Q: Which surface of the target, a DUF982 domain-containing protein from Rhizobium, does this antibody Fv cover?

A: A largely helical face mixing hydrophobic and acidic side chains, plus a neighbouring strand, a loop and the N-terminus.

Q: Here is the target sequence: MQTIWKKPVTLALEGPDQWVVIQTTQAATWALVEDWPTEEGPALDRACAVCADVMSGKRNREEARQAFIDAAIEAGIPIKE

And the starting Fv: VH: EVQLVESGGGLVQPGGSLRLSCAASGFTFSDYDMSWVRQAPGKGLEWVSVILIEGITKYADSVKGRFTISRHNSKNTLYLQMNSLRAEDTAVYYCARFDGGLDVWGQGTTVTVSS VL: DIVMTQSPSFLSASVGDRVTITCRASQGIFVIIAWYQQKPGKAPKLLIYATDKLQSGVPSRFSGSGSGTEFTLTISSLQPEDFATYYCQQVFSPSRDTFGQGTKLEIK

In silico complex, binder last:
């Protein structure tokens, strides 16, 4: 079962004007682990842990969405709503 | 019935190109991440590429810059454009659907890169 | 990148035996595993997802477990149709070498 979020998150992940739409916990996990602009942070660490729990069936996928947003704010990544 | 059917494999010389296709049926294609996985003769499985629902793509280092994954959702088709082919690209190429793991696989198409 | 290493690479066992195959990740905090069975000339088949969840249609003699860097596939009572090669895959990170090298299981 795909972990599709009720609302996507649009963010400037790869730099100014490089907007990416994230709709799933899997895509969020990829961004956090492989493509994140910072290497450290408590919000980043929490987002990785929450995403892992969601993919293991231990948490609701909307918790991963919120943790992902919090990590983006920590990293200074612009988000559109 | 959920199905994936690969096509487009064949014999090609080093430096050549091939385009693989994977026809999907029996599910809402646009709702799934899709992958290519290859297996060289007598060897294990090697992940090649993924395209996410969001359209984001990722590649194994061994193929980055030479292969391009794409999808056409209204045609229920996944593609792999393979350029600058090398002998080590010789393999059976599988397309696979991701849903917690690679839960649906095609039967594979064989690519042979030889002089 | 996370490198997945399986052990043993080759295993011979008798019908009725309990068989355990191990997969180790080179780095460990957020590893989630899928397990696959592949018979000669066939595409792989998903057995276990999310480390310990049985895929629909897979016999209950197959189970998965583990956490951190070490994960196992167990076949509780080996059957003749279980002759195959088994692969683990980490699925949390889209890293480049997601599959283990495989374990070939032969039935005596």
């Amino acid at each position: 079962m795909q972990t599709i979020w009720k609302k996507p998150v649009t963010l400037a992940l790869e730099g100014p004007d490089q907007w990416v739409v994230i709709q799933t916990t899997q895509a969020a996990t990829w961004a956090l682990v492989e493509d994140w602009p910072t290497e450290e942070g408590p919000a980043l660490d929490r987002a990785c842990a929450v995403c892992a729990d969601v993919m293991s069936g231990k948490r609701n996928r909307e918790e991963a969405r919120q943790a992902f947003i919090d990590a983006a704010i920590e990293a200074g990544i612009p988000i559109k709503e | 019935e959920v199905q994936l059917v690969e096509s487009g494999g064949g014999l090609v010389q080093p430096g050549g190109s091939l385009r693989l296709s994977c026809a999907a049926s029996g599910f809402t294609f646009s709702d799934y991440d899709m992958s290519w996985v290859r297996q060289a003769p007598g060897k294990g499985l090697e992940w090649v590429s993924v395209i996410l629902i969001e359209g984001i793509t990722k590649y194994a280092d061994s193929v980055k810059g030479r292969f391009t994954i794409s999808r056409h959702n209204s045609k229920n088709t996944l593609y792999l454009q393979m350029n600058s082919l090398r002998a080590e690209d010789t393999a059976v190429y599988y397309c696979a659907r991701f849903d917690g793991g690679l839960d649906v696989w095609g039967q594979g198409t064989t690519v042979t890169v030889s002089s | 990148d996370i490198v997945m290493t399986q052990s043993p690479s080759f295993l011979s066992a008798s019908v009725g035996d309990r068989v355990t195959i191990t997969c180790r990740a080179s780095q460990g905090i957020f590893v989630i595993i899928a397990w696959y069975q592949q018979k000669p000339g066939k595409a792989p088949k998903l057995l276990i997802y999310a480390t310990d969840k049985l895929q629909s249609g897979v016999p209950s003699r197959f189970s998965g477990s583990g956490s951190g860097t070490e994960f196992t596939l167990t076949i509780s009572s080996l059957q003749p149709e279980d002759f195959a090669t088994y692969y683990c895959q980490q699925v949390f990170s889209p890293s480049r070498d997601t599959f283990g090298q495989g374990t070939k299981l032969e039935i005596k």

How are variants compared?

A: Each is compared with the parent sequence, the best design so far. All structures and outcomes are computed predictions, not measurements. Binder residues are marked VH or VL, and all others are the target's. Numbering is sequential along each chain.

Q: VH Leu52, in CDR-H2, rests against target Ala27 and Trp30. Should VH L52F bind worse than the start?

A: No, it is predicted to bind better and becomes the parent sequence. The phenylalanine keeps both contacts and adds Gln26, while framework VH Trp47 now meets Trp30. A flat ring probably covers this helix more fully.

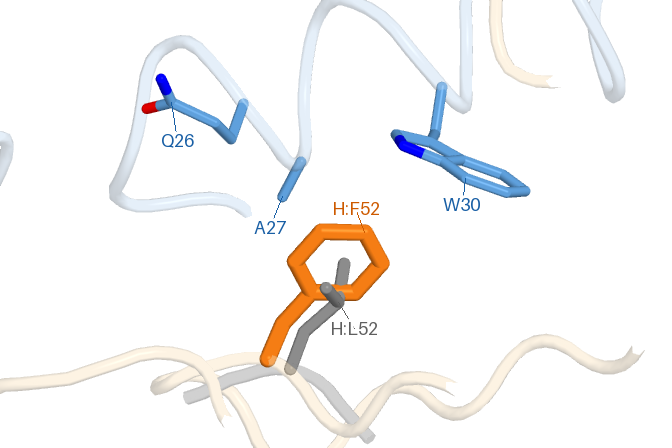
VH L52F beside Gln26, Ala27 and Trp30, with the old side chain gray, the new one orange and target residues blue. Only one of the repeated predictions is pictured each time, with dashes for its possible hydrogen bonds; the discussion ignores those that don't recur across predictions.

Q: VL Ile32, in CDR-L1, touches Ala52 and Met55. Does VL I32F change the binder's hold?

A: Yes, the predicted hold loosens. The ring adds Thr29 and Cys51, but VH Trp47 and VH Lys58 lose their packing with Trp30. Fitting it in may disturb the interface elsewhere.

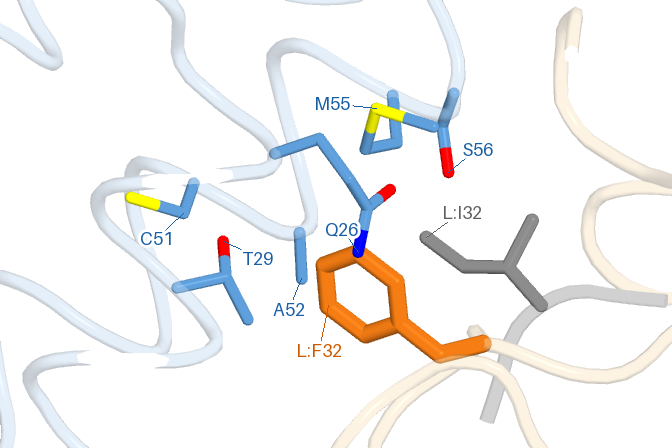
VL I32F with target Thr29, Cys51, Ala52 and Met55.

Q: VH Phe98, in CDR-H3, lies against Gln26. Does VH F98L weaken or strengthen binding?

A: It weakens predicted binding. Leucine still touches Gln26, and the VL backbone gains hydrogen bonds to Gln26 and Glu34, so the contacts do not explain the decline.

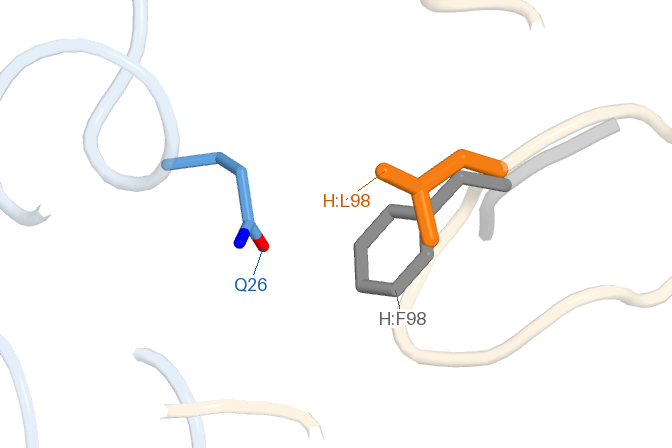
VH F98L beside target Gln26.

Q: VH Glu54 lies along Ile22, Gln23 and Thr24, hydrogen bonding to the latter two. VL Phe92, in CDR-L3, contacts Thr29, Val33, Cys48, Cys51, Ala52 and Met55. Does VH E54L with VL F92Y improve binding?

A: No, it is expected to bind worse. The leucine touches Val21 and Gln23 without those hydrogen bonds, while the tyrosine bonds to the Cys48 backbone. The lost polar contacts may be responsible, but this variant cannot separate the substitutions.

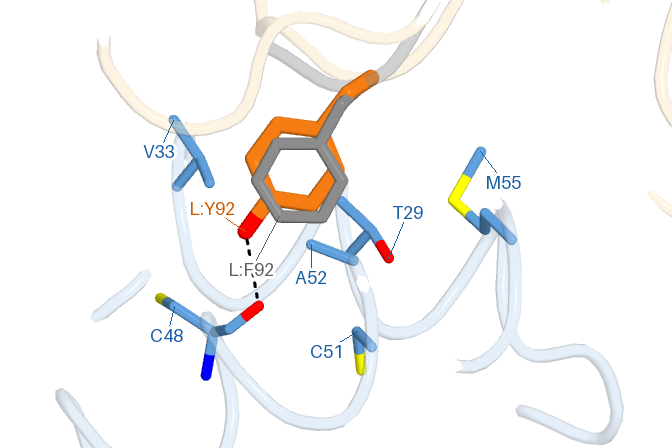
VL F92Y among target Thr29, Val33, Cys48 and Met55.

Q: VH Phe52 covers Gln26, Ala27 and Trp30, VH Phe98 meets Gln26, VH Asp99 bonds to the Met1 backbone, and VL Ile32 touches Ala52 and Met55. VH F52L, F98L and D99N with VL I32V: keep or toss?

A: Toss; predicted binding worsens. VH Leu52 misses Gln26, VH Leu98 and VL Val32 only graze the target, and VH Asn99 bonds to the Gln2 backbone instead. Shrinking three hydrophobic side chains probably leaves the interface underfilled.

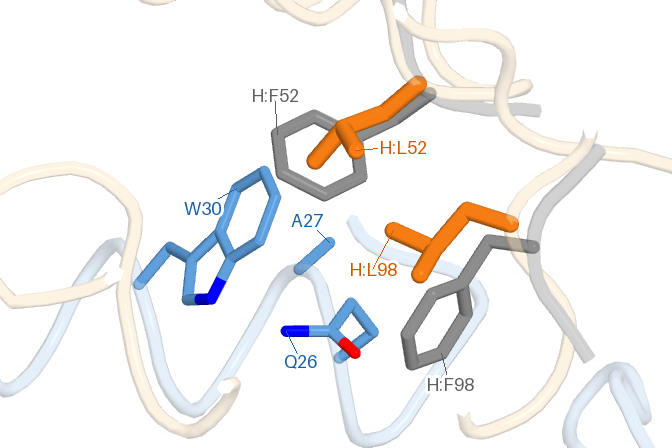
VH F52L and F98L with target Gln26, Ala27 and Trp30.

Q: Given those hydrogen bonds from VH Glu54 to Gln23 and Thr24, should VH E54L alone bind worse than the parent sequence?

A: Yes, the prediction is worse. Leucine again touches Val21 and Gln23, and VH Asp33 picks up a bond to Thr24. That apparently cannot replace a carboxylate accepting hydrogen bonds from the loop's backbone.

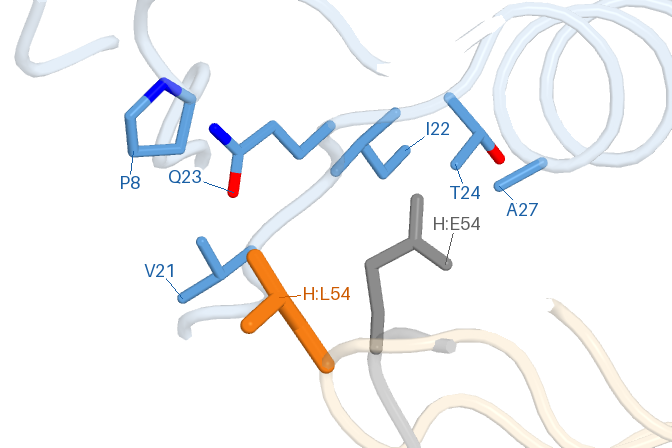
VH E54L near target Val21, Ile22, Gln23 and Thr24.

Q: VL Ala50, in CDR-L2, sits against Ser56. With VL A50M, does the binder hold on any differently?

A: Yes, its modelled grip weakens, although methionine keeps Ser56 and reaches Met55. The contacts give no clear cause, but confining a long, flexible side chain may cost more than it returns.

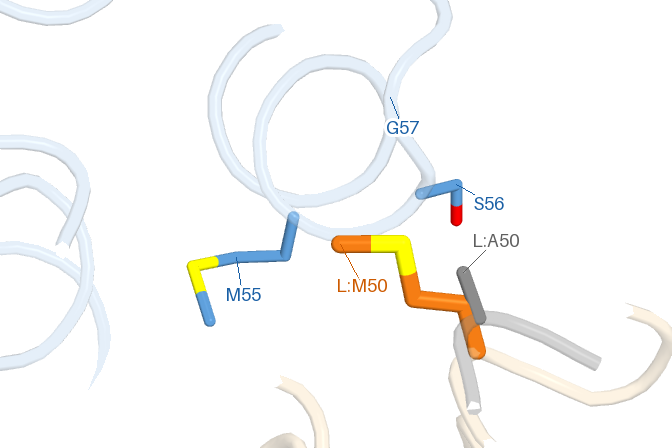
VL A50M beside target Met55 and Ser56.

Q: VH Ile53 touches Ile4 and Thr24, and VL Pro94 touches Trp30. VL Ile32 and VL Ala50 still cover Ala52, Met55 and Ser56 between them. Does VH I53L with VL I32Q, A50F and P94H weaken or strengthen binding?

A: It is predicted to weaken it. VH Leu53 keeps the same partners and VL Phe50 adds Met55, but VL Gln32 loses Met55 and VL His94 leaves Trp30 for Glu34. Lost hydrophobic packing is a plausible cause, though no substitution can be singled out.

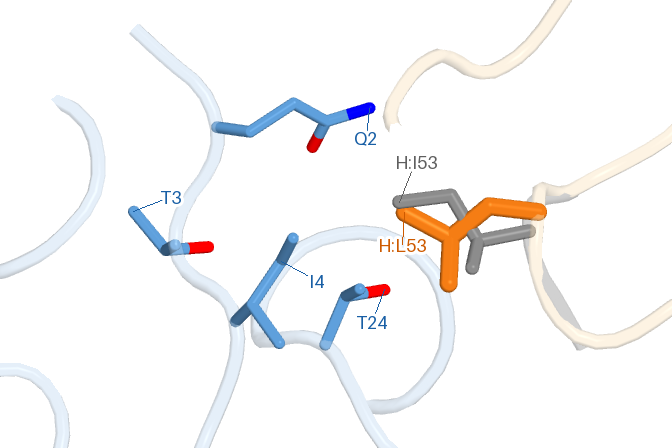
VH I53L with target Ile4 and Thr24.

Q: VH Phe52 meets Gln26, Ala27 and Trp30, VH Ile56 meets Val20, VH Phe98 meets Gln26, and VL Lys53 just brushes Ser56. Do VH F52W, I56L and F98V with VL K53Y improve binding?

A: No, predicted binding is far worse. No reliable arrangement of the complex emerges, so there are no new contacts to interpret. Tryptophan might be too bulky here, but any of the four could contribute.

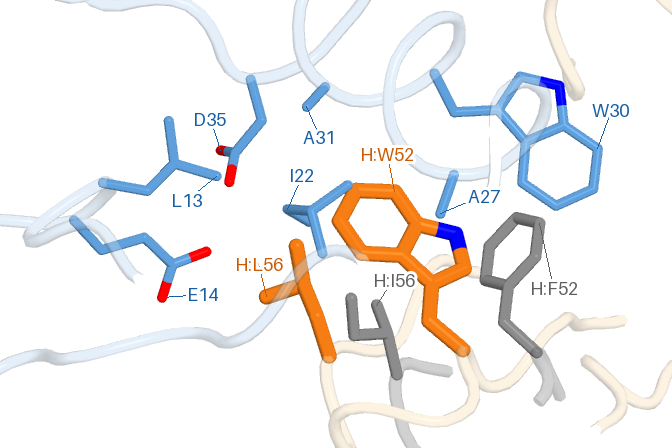
VH F52W and I56L with target Ile22, Ala27, Trp30 and Asp35.

Q: VL P94R replaces the CDR-L3 proline lying against Trp30. Keep or toss?

A: Toss; computed binding falls. Arginine contacts Val33 and Glu34 and bonds to the Val33 backbone, but gives up Trp30. Like histidine, it may be too large to sit where proline does.

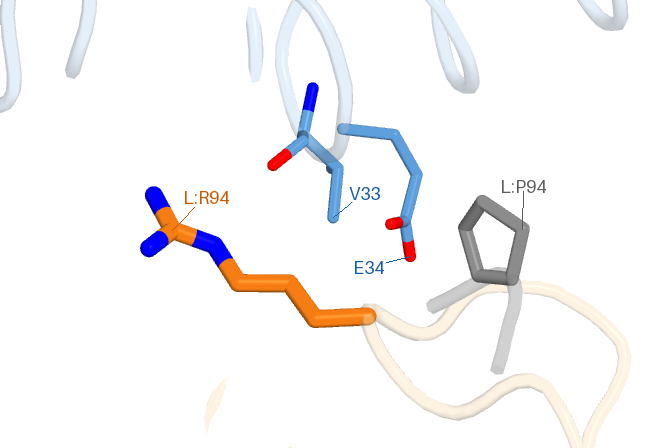
VL P94R near target Val33 and Glu34, with the old binder overlaid on the new pose.

Q: Suppose VL I32F and P94S come together, replacing the isoleucine on Ala52 and Met55 and the proline on Trp30. Should that bind worse?

A: No, it is expected to bind better, and both carry forward. VL Phe32 spans Thr29, Cys51, Ala52 and Met55, taking over some packing from VL Phe92. VL Ser94 keeps Trp30 and hydrogen bonds to Glu34 through both backbone and side chain, while VH Lys58 gains a salt bridge to Glu34. Since VL I32F alone fares worse, serine makes the difference in this setting, perhaps by securing Glu34 without crowding.

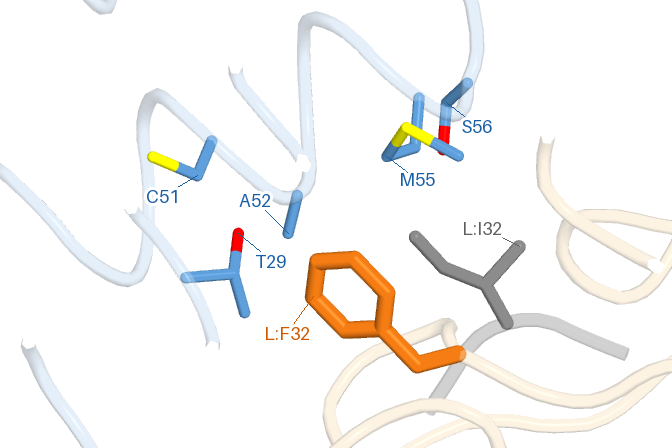
VL I32F against target Thr29, Cys51, Ala52 and Met55.

Q: The VH Gly100 backbone bonds to Gln26, and VL Lys53 touches Ser56 and bonds to its backbone. VL Thr51 and VL Asp97 make no consistent contact. Does VH G100A with VL T51A, K53N and D97N alter the hold?

A: Yes, the predicted hold improves, and all four join the parent sequence. VH Ala100 keeps the backbone bond, VL Asn53 scarcely reaches Ser56, and the other two still lack stable contacts. VL Ser93 gains Val33, but the contacts do not reveal which substitution helps or why.

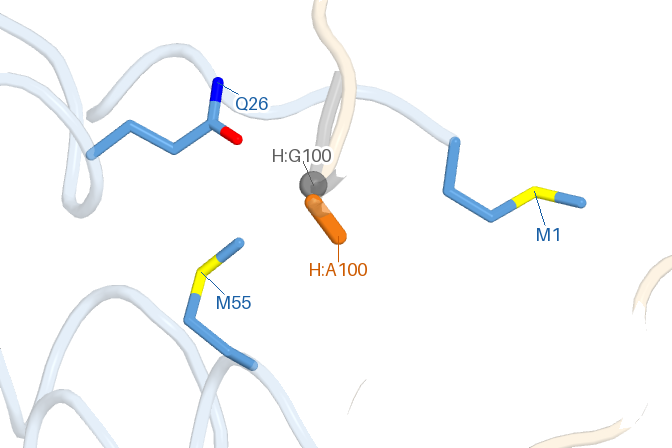
VH G100A with target Met1, Gln26 and Met55.

Q: VL Val31, in CDR-L1, now leans on Ala52. Does VL V31T weaken or strengthen binding?

A: It strengthens modelled binding and is retained. Threonine hardly touches Ala52, but VL Asn53 gains a hydrogen bond to the Ser56 backbone. The benefit may be indirect, with a similarly shaped but more polar residue letting nearby loops settle.

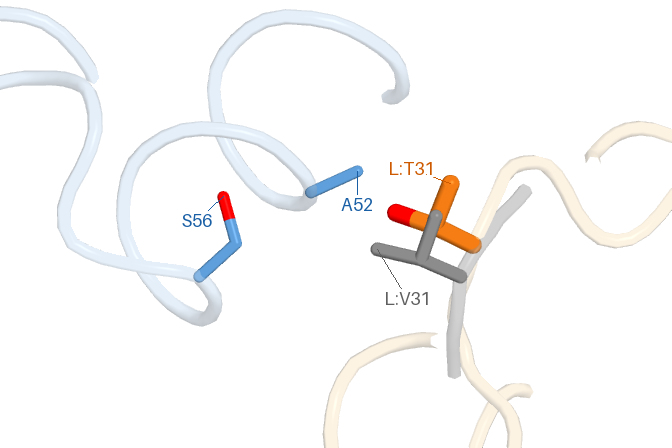
VL V31T near target Ala52 and Ser56.

Q: VH Lys58, in CDR-H2, lies on Trp30 and forms salt bridges with Glu34 and Asp35, while VL Asn53 has that Ser56 bond. Does VH K58N with VL N53L make binding better?

A: No, it is predicted to be far worse. VH Asn58 only skims Glu34, VL Leu53 touches Ser56 without bonding, and VH Trp47 and VH Val50 lose Trp30. Removing the positive charge beside two acids is the likeliest cause, though neither substitution is seen alone.

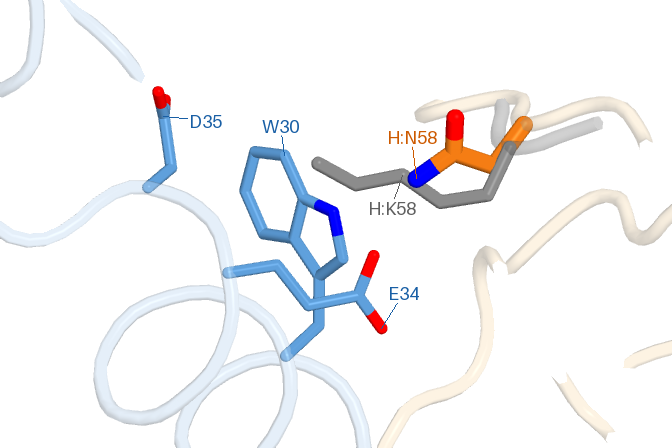
VH K58N with target Trp30, Glu34 and Asp35.

Q: VH Asp31, in CDR-H1, touches Ile4, and VL Ser94 bonds to Glu34. VH D31E with VL S94A: keep or toss?

A: Toss; expected binding drops. VH Glu31 makes only glancing contact with Gln2 and Ile4. VL Ala94 touches Trp30 and keeps the backbone bond to Glu34, but lacks the hydroxyl for the side-chain bond. VH Asp33, VH Phe98 and VH Ala100 also lose hydrogen bonds to Gln26. The thinner polar network probably matters, and either substitution could contribute.

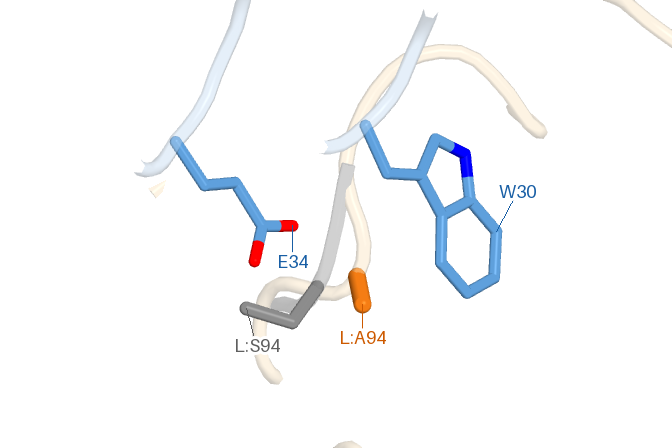
VL S94A beside target Trp30 and Glu34.

Q: Which design is best overall?

A: The one carrying VH L52F and G100A with VL V31T, I32F, T51A, K53N, P94S and D97N. It is predicted to bind far better than the start, with a confidently modelled interface.

Its sequence is: VH: EVQLVESGGGLVQPGGSLRLSCAASGFTFSDYDMSWVRQAPGKGLEWVSVIFIEGITKYADSVKGRFTISRHNSKNTLYLQMNSLRAEDTAVYYCARFDAGLDVWGQGTTVTVSS VL: DIVMTQSPSFLSASVGDRVTITCRASQGIFTFIAWYQQKPGKAPKLLIYAADNLQSGVPSRFSGSGSGTEFTLTISSLQPEDFATYYCQQVFSSSRNTFGQGTKLEIK

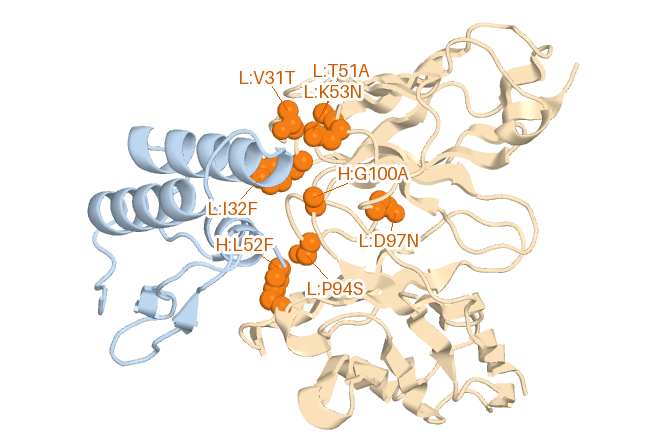
The final complex, with the target pale blue, the binder pale orange and side chains that differ from the start as orange spheres.

Q: What does this target want from a binder?

A: The predictions favor aromatic packing around Gln26 and Trp30, with phenylalanine rather than leucine at VH 52 and VH 98. They also favor matched polar partners: VH Glu54 for the Gln23 and Thr24 loop, VH Lys58 for Glu34 and Asp35, and a small hydrogen bond donor, VL Ser94, for Glu34. VL Phe30, VL Phe32 and VL Phe92 cover the patch running from Thr29 and Val33 across to Met55, although VL Phe32 is favored only alongside VL Ser94. At the edge, threonine is preferred to valine at VL 31.

They argue against bulky residues at VL 50 and VL 94, and against removing the charged side chains at VH 54 and, probably, VH 58. Extra contacts at one position do not ensure better predicted binding, especially when packing around Trp30 is lost.